# Reading a nanobody interface on a short chain dehydrogenase

The target is a bacterial short chain dehydrogenase, possibly a single domain of it: MGKLTGKTALITGALQGIGEGIARTFARHGANLILLDISPEIEKLADELCGRGHRCTAVVADVRDPASVAAAIKRAKEKEGRIDILVNNAGVCRLGSFLDMSDDDRDFHIDINIKGVWNVTKAVLPEMIARKDGRIVMMSSVTGDMVADPGETAYALTKAAIVGLTKSLAVEYAQSGIRVNAICPGYVRTPMAESIAASRTRKIQSRC

The starting binder is a 112-residue nanobody: EVQLVESGGGLVQAGGSLRLSCVASGIISSNSTMAWYRQPPGNERDWVATIYKKSTEYADSVKGRFTVSRDNAKNTLYLQMNSLEPEDTATYYCWDVPEPIWGQGTLVTVSS

Co-folded model of the target and the binder:
């Protein structure tokens, strides 16, 4: 992975897990960070990273709610000025067999893993288009594209949908200088994917 | 500006129940995400429950005992707390996720 000095990255779901690992790795490579999470504890992670000499701003938002996202992005831009890189990492996995999964749990996956990505991307993309420069990383999974595990049908559905969204946006906005990629941990070989794959995070177990 | 006012706390014996209320003043979207947090004496605030539309989520320690709900017409968030344990003793805060504003909280004390 190359040097990220001078770049500002927005990372969703940044408090823990893979998102926290991405945040720490990007900070080590010199990125300025906007850390987005639904938990106000994200402010503690930002304070920790600032205490280590990194430039880091926390914003609290629920990605399911477009108004929450818009307000958070506005606050973040007031402090950081621009967003060069978006990492759509916020997501959930609730296990359940297809026949036993409630509609509420199904919709929970859709609202966060699909609509949440849509909401954040739509809030960030117009400025990137105006500058003709931006990079969007979608956190996906091999489960929804290449393999299937029992009890992960809703999760797999949403992660496969993210692959489709990635391809569509990449084609639509390529002439606007926007690069859109999906990352499946352990399988993607772009420079940014290699940096993310090298992140020290708790591994997502096969069942989530 | 939005203000959040919690009420309904008090002293209760273990095994008892309380219903907390949080009334929002000012302009709040009826579809905004709201949450309950609690701060045990001498400790950090802990997440308790979240509600967005019909979607609810609970911390493991309260799942099955606490129920979050809202009445959009009254601009009020509720927390029904059943089967209370001494470990539930805390000041309970209502939280509006789009506007990160804390109220004064309402104290719940659960005696043995």
């Amino acid at each position: 992975m190359g040097k990220l000095t001078g770049k500002t990255a927005l990372i969703t779901g940044a408090l823990q897990g893979i998102g926290e690992g991405i945040a720490r790795t990007f900070a080590r490579h010199g990125a300025n960070l906007i850390l987005l999470d639904i938990s106000p504890e994200i402010e503690k992670l930002a304070d920790e990273l600032c205490g280590r000499g990194h430039r880091c701003t926390a914003v609290v938002a629920d990605v399911r709610d477009p108004a929450s996202v818009a307000a958070a992005i506005k606050r973040a831009k007031e402090k950081e000025g621009r967003i060069d890189i978006l990492v759509n990492n916020a997501g959930v996995c609730r296990l359940g067999s297809f026949l036993d999964m409630s509609d509420d749990d199904r919709d929970f996956h859709i609202d966060i893993n699909i609509k949440g990505v849509w909401n954040v991307t739509k809030a960030v993309l117009p400025e990137m288009i105006a500058r003709k420069d931006g990079r969007i990383v979608m956190m996906s999974s091999v489960t929804g594209d290449m393999v299937a595990d029992p009890g992960e049908t809703a999760y797999a559905l949403t992660k496969a949908a993210i692959v489709g969204l990635t391809k569509s946006l990449a084609v639509e906005y390529a002439q606007s200088g926007i690069r859109v990629n999906a990352i499946c941990p352990g399988y993607v070989r772009t420079p940014m994917a290699e940096s993310i794959a090298a992140s020290r995070t708790r591994k997502i177990q096969s069942r989530c | 500006e939005v203000q959040l006012v919690e009420s309904g706390g008090g002293l209760v014996q273990a095994g008892g129940s309380l219903r907390l209320s949080c009334v929002a003043s000012g302009i709040i979207s009826s579809n905004s995400t709201m949450a309950w947090y609690r701060q045990p004496p001498g400790n950090e605030r802990d997440w308790v429950a979240t509600i967005y539309k019909k979607s609810t989520e609970y911390a493991d320690s309260v799942k099955g005992r606490f129920t979050v709900s809202r009445d959009n017409a009254k601009n009020t968030l509720y927390l029904q707390m059943n089967s209370l344990e001494p470990e539930d003793t805390a000041t309970y805060y209502c939280w509006d996720v789009p506007e990160p504003i804390w109220g004064q909280g309402t104290l719940v004390t659960v005696s043995s």

The site combines a target loop carrying Asp62, Arg64 and Asp65, the strand residues Val60 and Ala61, and helices bearing Pro40, Lys44, Ser68, Arg75 and Phe108. The binder's CDR1 and CDR2 face the charged loop, CDR3 reaches from target Pro40 to Arg75, and the framework meets target Pro40 and Lys44. Numbering is sequential along each chain and follows no antibody scheme.

Every structure and every shift in binding described here is a computed prediction, unchecked by experiment. Each step mutates the incumbent, the best binder so far.

## CDR2 and CDR3 across the site

What follows from T56I and P100Q, given that binder Thr56 only grazes target Arg94 and binder Pro100 has no steady contact?

The modelled interface improves, and both mutations enter the incumbent. Binder Ile56 makes no lasting contact, but Gln100 lies against target Val60 and Arg75, and binder Thr33 gains hydrogen bonds to target Asp65. Glutamine's reach is the likelier cause, though the step does not separate the mutations.

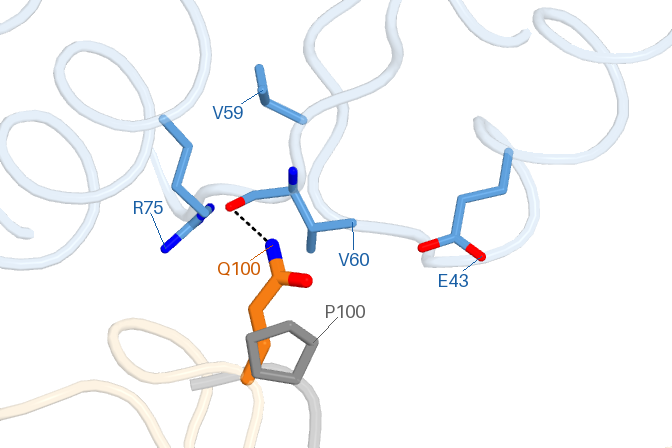
P100Q is shown near target Val60 and Arg75, with the old side chain gray, the new one orange and target residues blue. Here and below, any dashes link polar atoms that lie close in one sampled model; the description keeps to bonds found in a majority of the models.

Binder Tyr52 rests on target Arg64 and Asp65 and hydrogen-bonds to the Arg64 backbone, while binder Trp95 covers target Pro40 and Val60. What do Y52F and W95Y do?

The modelled interface holds about level, so the incumbent stays. Both new rings keep their packing partners. The tyrosine's hydrogen bond goes, while binder Glu99 and Gln100 gain bonds to target Arg75. Aromatic packing may matter more here than the hydroxyl.

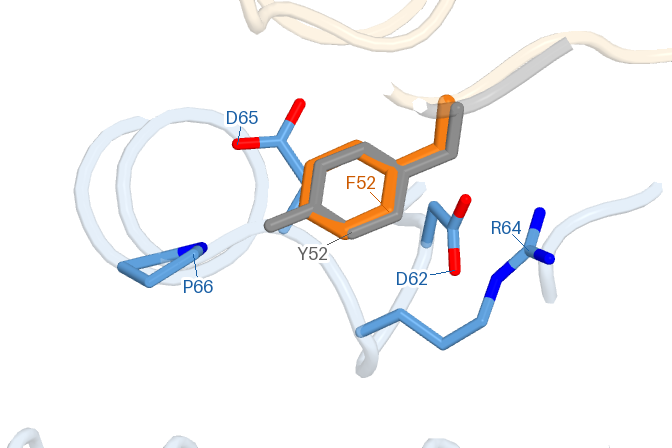
Y52F is shown beside target Asp62, Arg64 and Asp65.

Binder Glu57 forms a salt bridge with target Arg64 and touches Phe108; binder Pro98 sits on target Ser68, its backbone hydrogen-bonded to Arg75. How do E57V and P98S fare?

The modelled interface deteriorates sharply, and the binder cannot be placed reliably. Valine cannot form a salt bridge and serine may loosen CDR3, so either could be responsible.

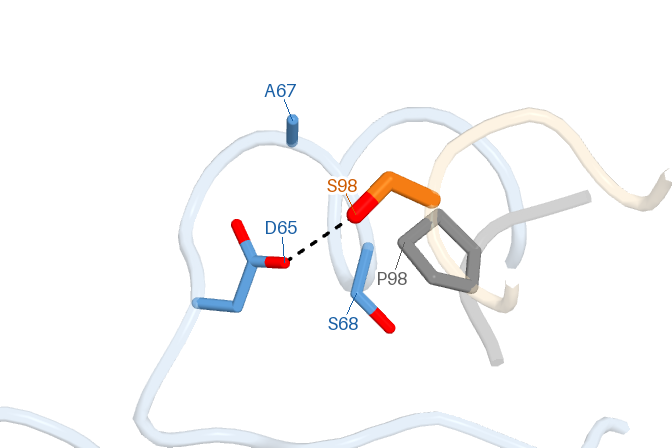
P98S is shown with target Asp65, Ala67 and Ser68.

What about V97S and P98Y, where the valine contacts target Ile38 and Ala61 and the proline meets target Ser68 and Arg75?

Again the modelled interface deteriorates greatly, leaving no dependable pose. Serine gives up nonpolar surface, and a tyrosine ring may be hard to fit beside the target helix.

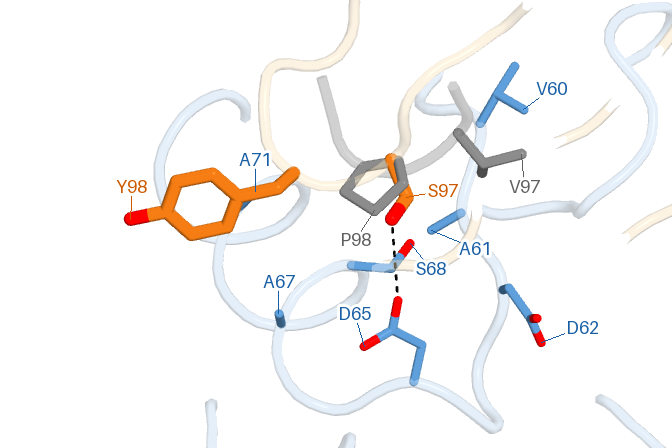
V97S and P98Y appear near target Ala61, Ala67 and Ser68.

E57D shortens the acid that meets target Arg64 and Phe108, and Q100A trims the side chain lying on target Val60 and Arg75. What results?

The modelled interface deteriorates. Binder Asp57 keeps both partners and adds a salt bridge to target Arg94, and binder Val97 picks up target Val60. Binder Ala100, however, only brushes target Arg75, so losing glutamine's packing may outweigh those gains.

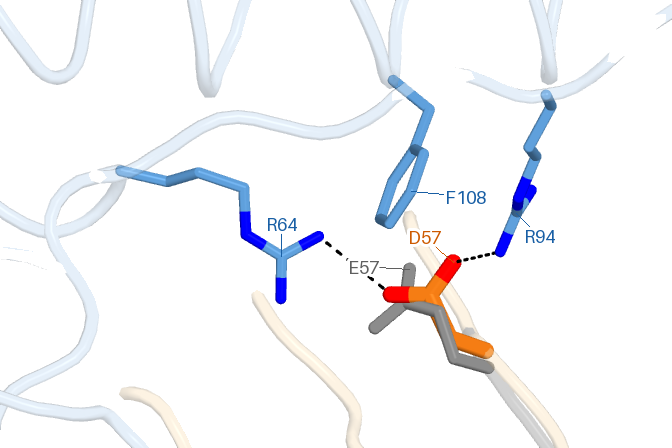
E57D is shown among target Arg64, Arg94 and Phe108.

How does Y52F, at the ring on target Arg64 and Asp65, combine with V97D, at the valine on target Ile38 and Ala61?

The modelled interface deteriorates severely, with no trustworthy placement. Because Y52F is tolerated alongside W95Y, suspicion falls on V97D, which would press a charge against nonpolar side chains.

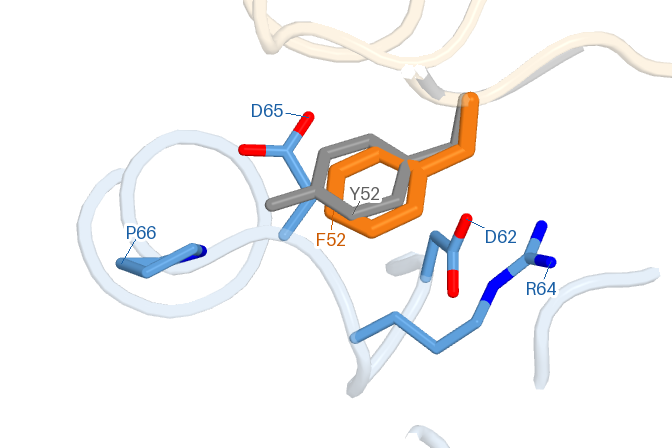
Y52F, laid onto the earlier design's pose, is shown near target Arg64 and Asp65.

Binder Thr50 just reaches target Arg64, and binder Pro98 meets target Ser68 and Arg75. Where do T50S and P98V lead?

The modelled interface deteriorates. Binder Val98 keeps the proline's contacts and adds target Ala67, but binder Ser50 has no steady partner, and the salt bridge from binder Glu57 moves from target Arg64 to Arg94. That switch may be the cost.

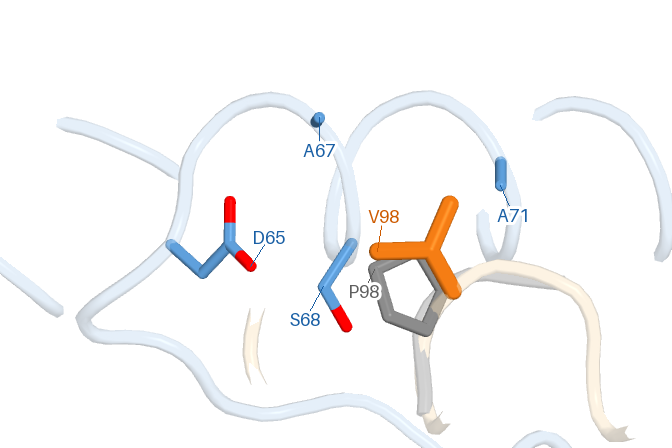
P98V is shown beside target Ala67, Ser68 and Ala71.

Suppose P98V, at the same contact with target Ser68 and Arg75, comes with Y52A, which removes the ring from target Arg64 and Asp65. What then?

This time the modelled interface deteriorates markedly, and no reliable pose emerges. Valine at binder position 98 still allows a pose in the previous step, which points toward the missing ring.

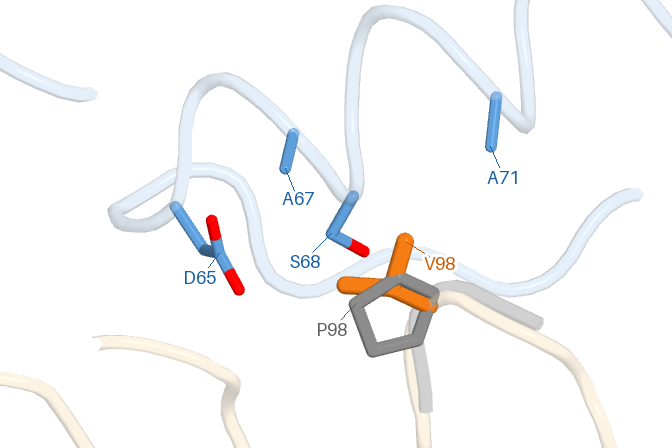
P98V, overlaid on the earlier design's pose, appears near target Ala67 and Ser68.

V97I enlarges the side chain on target Ile38 and Ala61, while Q100P replaces the glutamine on target Val60 and Arg75. How does the binder respond?

Its modelled interface deteriorates heavily, and its placement becomes uncertain. The starting binder holds a pose with Pro100, so a tight fit around binder Val97 is a plausible contributor.

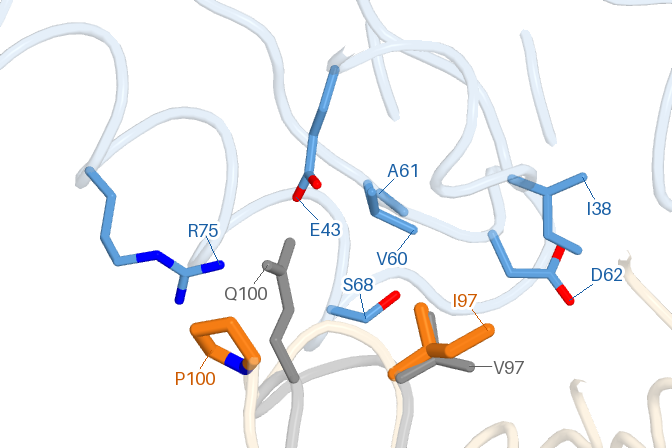
V97I and Q100P are shown with target Ile38, Val60, Ala61 and Arg75.

## The charged loop and the helix beside it

What happens with T50V and E57D, where the threonine skims target Arg64 and the glutamate pairs with that arginine and touches target Phe108?

The modelled interface deteriorates sharply. Binder Val50 only grazes target Asp62 and Arg64. Binder Asp57 keeps target Phe108 but pairs with Arg94 instead of Arg64, suggesting that the two arginines are not interchangeable partners.

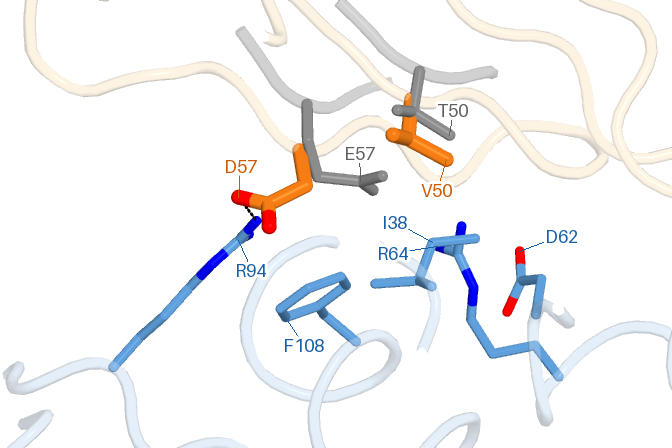
T50V and E57D appear among target Asp62, Arg64, Arg94 and Phe108.

Binder Pro98 touches target Ser68, binder Gln100 touches target Val60, and both meet target Arg75. What comes of P98D and Q100F?

The modelled interface deteriorates greatly, with no pose firm enough to read. The aspartate may be repelled by target Asp65, or the phenyl ring may fit poorly where a flexible amide sat.

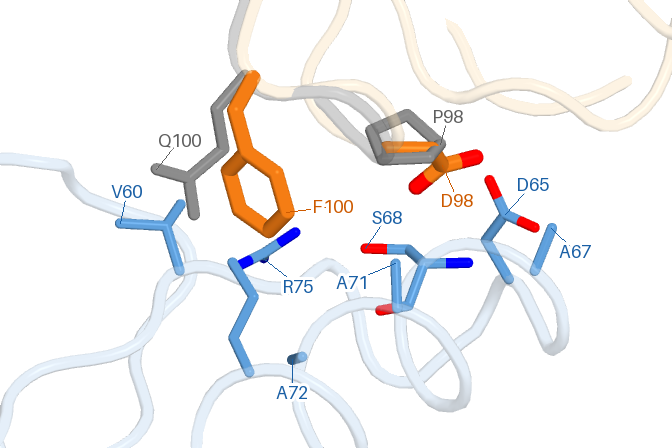
P98D and Q100F, laid onto the earlier design's pose, are shown near target Val60, Asp65 and Arg75.

Y52R changes the ring on target Arg64 and Asp65, and P98A changes the proline at target Ser68 and Arg75. What is the effect?

A large deterioration of the modelled interface follows, without a credible pose. An arginine beside target Arg64 could bring repulsion, and alanine offers less packing surface and rigidity than proline.

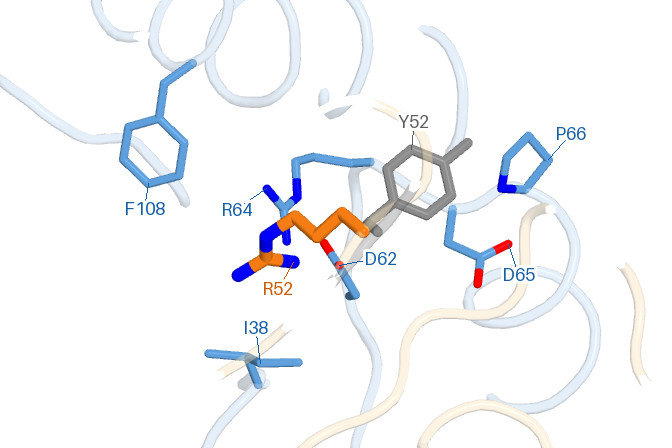
Y52R, overlaid on the earlier design's pose, appears with target Asp62, Arg64 and Asp65.

Binder Thr33 hydrogen-bonds to target Asp62 and Asp65, and binder Gln100 lies on target Val60 and Arg75. How do T33N and Q100E turn out?

The modelled interface deteriorates severely, and the binder has no clear placement. Glutamate might seem suited to target Arg75, and asparagine may misalign the threonine's bonds, but no contacts are available to settle the cause.

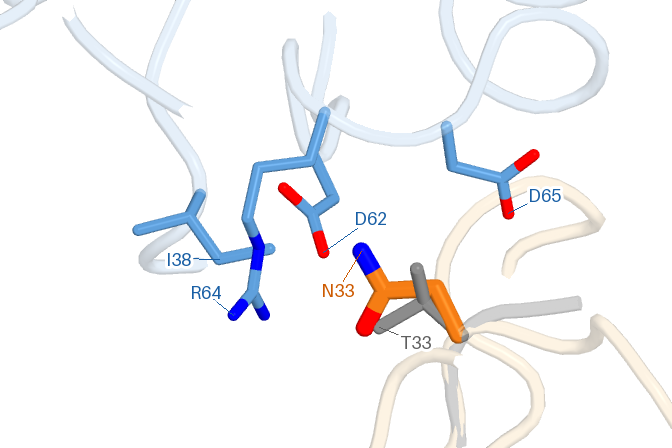
T33N, laid onto the earlier design's pose, is shown near target Asp62 and Asp65.

Binder Met34 has no steady target contact, while binder Pro98 meets target Ser68 and Arg75. What do M34R and P98L bring?

The modelled interface improves, and this variant becomes the incumbent. Binder Leu98 rests on target Ala67 in place of the proline's contacts, binder Arg34 has no steady partner, and binder Thr33 loses its bonds to target Asp65. Leucine may cover the small alanine well, but the contacts do not clearly explain the gain, and neither mutation can take sole credit.

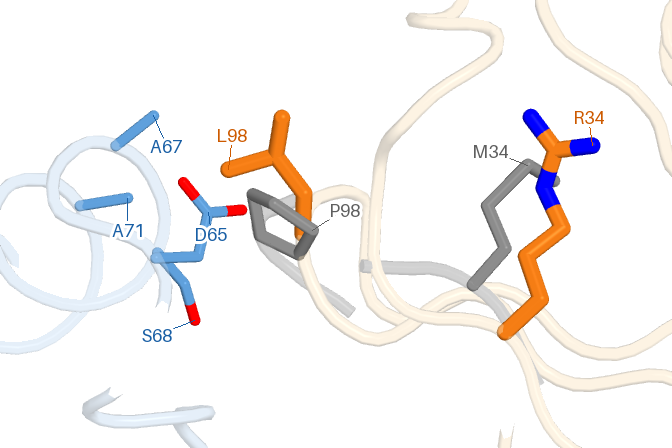
M34R and P98L are shown with target Asp65, Ala67 and Ser68.

Binder Thr50 now brushes target Ile38 and Arg64, and binder Tyr52 still holds target Arg64 and Asp65. What do T50Y and Y52H change?

The modelled interface deteriorates. Binder Tyr50 and Val97 settle on target Ile38, binder Asn31 meets target Asp65, and binder Ile56 gains a backbone hydrogen bond with target Arg94. Yet binder His52 keeps only its packing on target Arg64, and binder Ser55 and Glu57 lose their bonds to that arginine. These losses probably outweigh the additions.

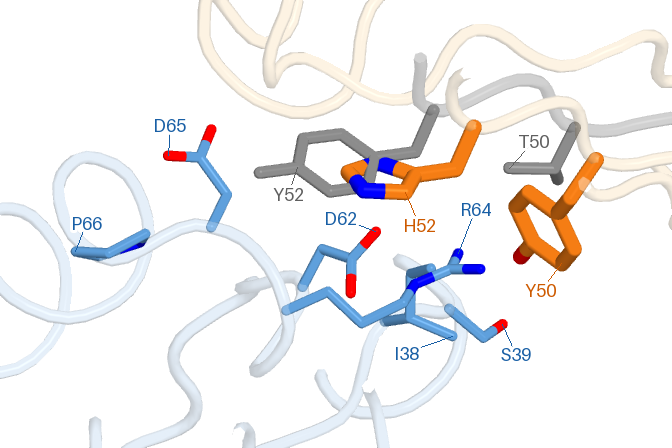
T50Y and Y52H appear near target Ile38, Arg64 and Asp65.

## Around target Arg75 and Arg64

Binder Leu98 contacts target Ala67, while binder Gln100 hydrogen-bonds to the backbone of target Val60 and leans on Arg75. What if L98P and Q100P restore both prolines?

The modelled interface deteriorates markedly. Binder Pro98 returns to target Ser68, and binder Pro100 has no steady contact. Proline cannot donate glutamine's hydrogen bond, which is likely part of the loss. Binder Arg34 does not sustain the incumbent's standing without this CDR3 pair.

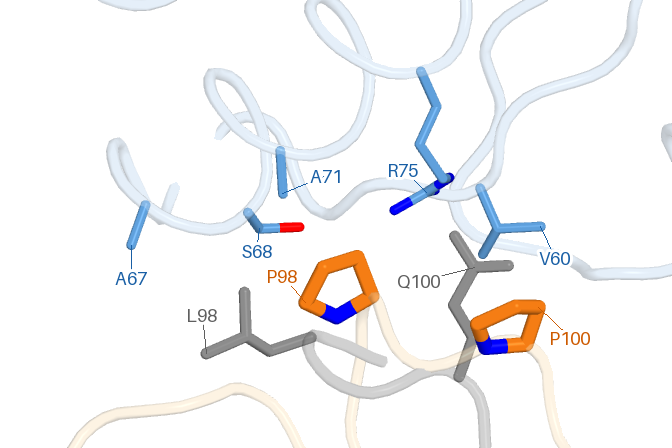
L98P and Q100P are shown with target Val60, Ala67, Ser68 and Arg75.

Y52V takes the ring off target Arg64 and Asp65, and Q100Y puts a ring where glutamine meets target Val60 and Arg75. How does that exchange go?

The modelled interface deteriorates greatly, and no dependable pose remains. Valine is probably too short to cover the loop, and tyrosine may not reproduce glutamine's bond to the strand.

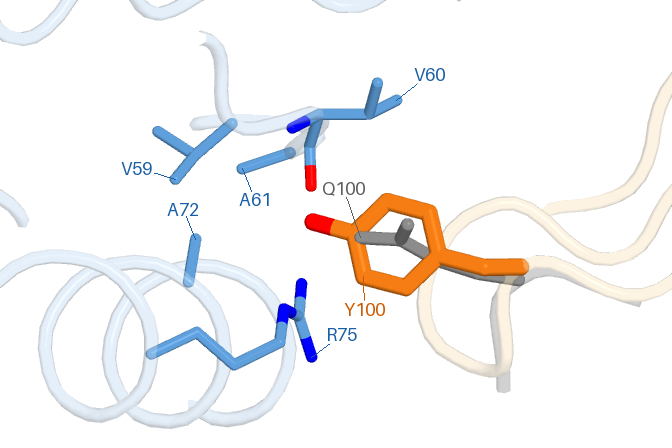
Q100Y, overlaid on the earlier design's pose, appears near target Val60 and Arg75.

Binder Ser55 hydrogen-bonds to target Arg64, and binder Ile56 now grazes target Arg94. What follows from S55E and I56R?

The modelled interface is essentially unchanged, and the incumbent stays. Binder Glu55 forms a salt bridge with target Arg64 and contacts Phe108 and Asp111, while binder Arg56 makes a backbone hydrogen bond with target Arg94. Repulsion between the new glutamate and target Asp111 may cancel the benefit.

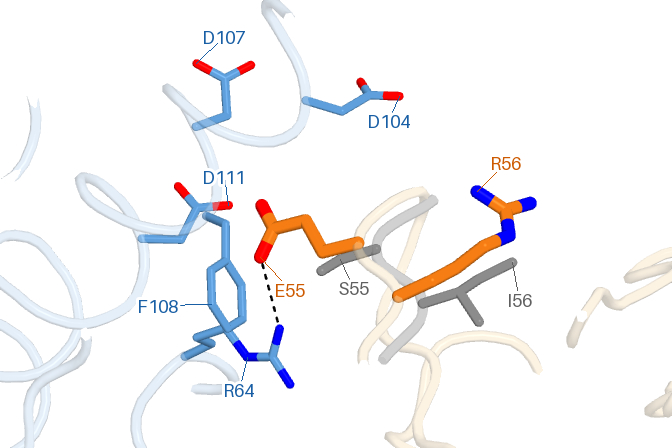
S55E and I56R are shown near target Arg64, Phe108 and Asp111.

## The whole interface

The best design carries M34R, T56I, P98L and P100Q: EVQLVESGGGLVQAGGSLRLSCVASGIISSNSTRAWYRQPPGNERDWVATIYKKSIEYADSVKGRFTVSRDNAKNTLYLQMNSLEPEDTATYYCWDVLEQIWGQGTLVTVSS

Its interface is predicted with confidence and is greatly improved over the starting model.

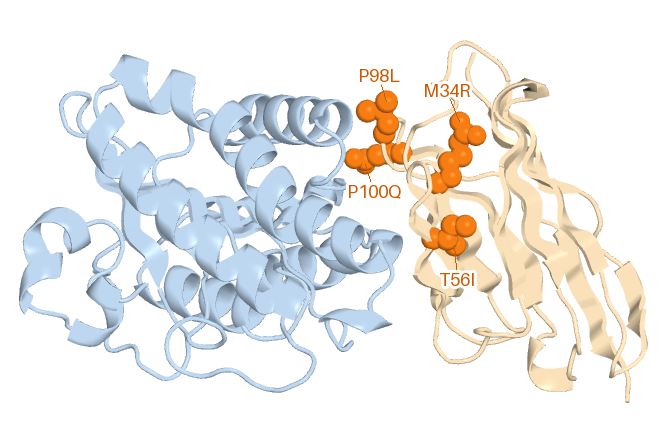
The final complex is shown with the target pale blue, the binder pale orange and the side chains that differ from the start as orange spheres.

The predictions favor a binder that surrounds target Arg64, with an aromatic ring (tyrosine or phenylalanine) at binder position 52, a polar partner at 55 and glutamate at 57. Binder Thr33 supplies a hydroxyl for neighboring target Asp62. Elsewhere, the rings of binder Tyr37, Trp95 and Trp102 gather on target Pro40, and binder Glu44 pairs with target Lys44.

In CDR3, they favor compact, nonpolar Val97 on target Ala61, Leu98 on target Ala67 (seen only together with binder Arg34), and the neutral amide of Gln100 between target Val60 and Arg75.

Because the mutations come in pairs, the warnings are inferences. The predictions disfavor small or basic residues at binder position 52, shortening Glu57, and the replacements tried for Thr33, Thr50, Val97 and Gln100. At binder position 98, they disfavor small, acidic or aromatic substitutes. They also count against extra contacts gained at the expense of the salt bridge to target Arg64.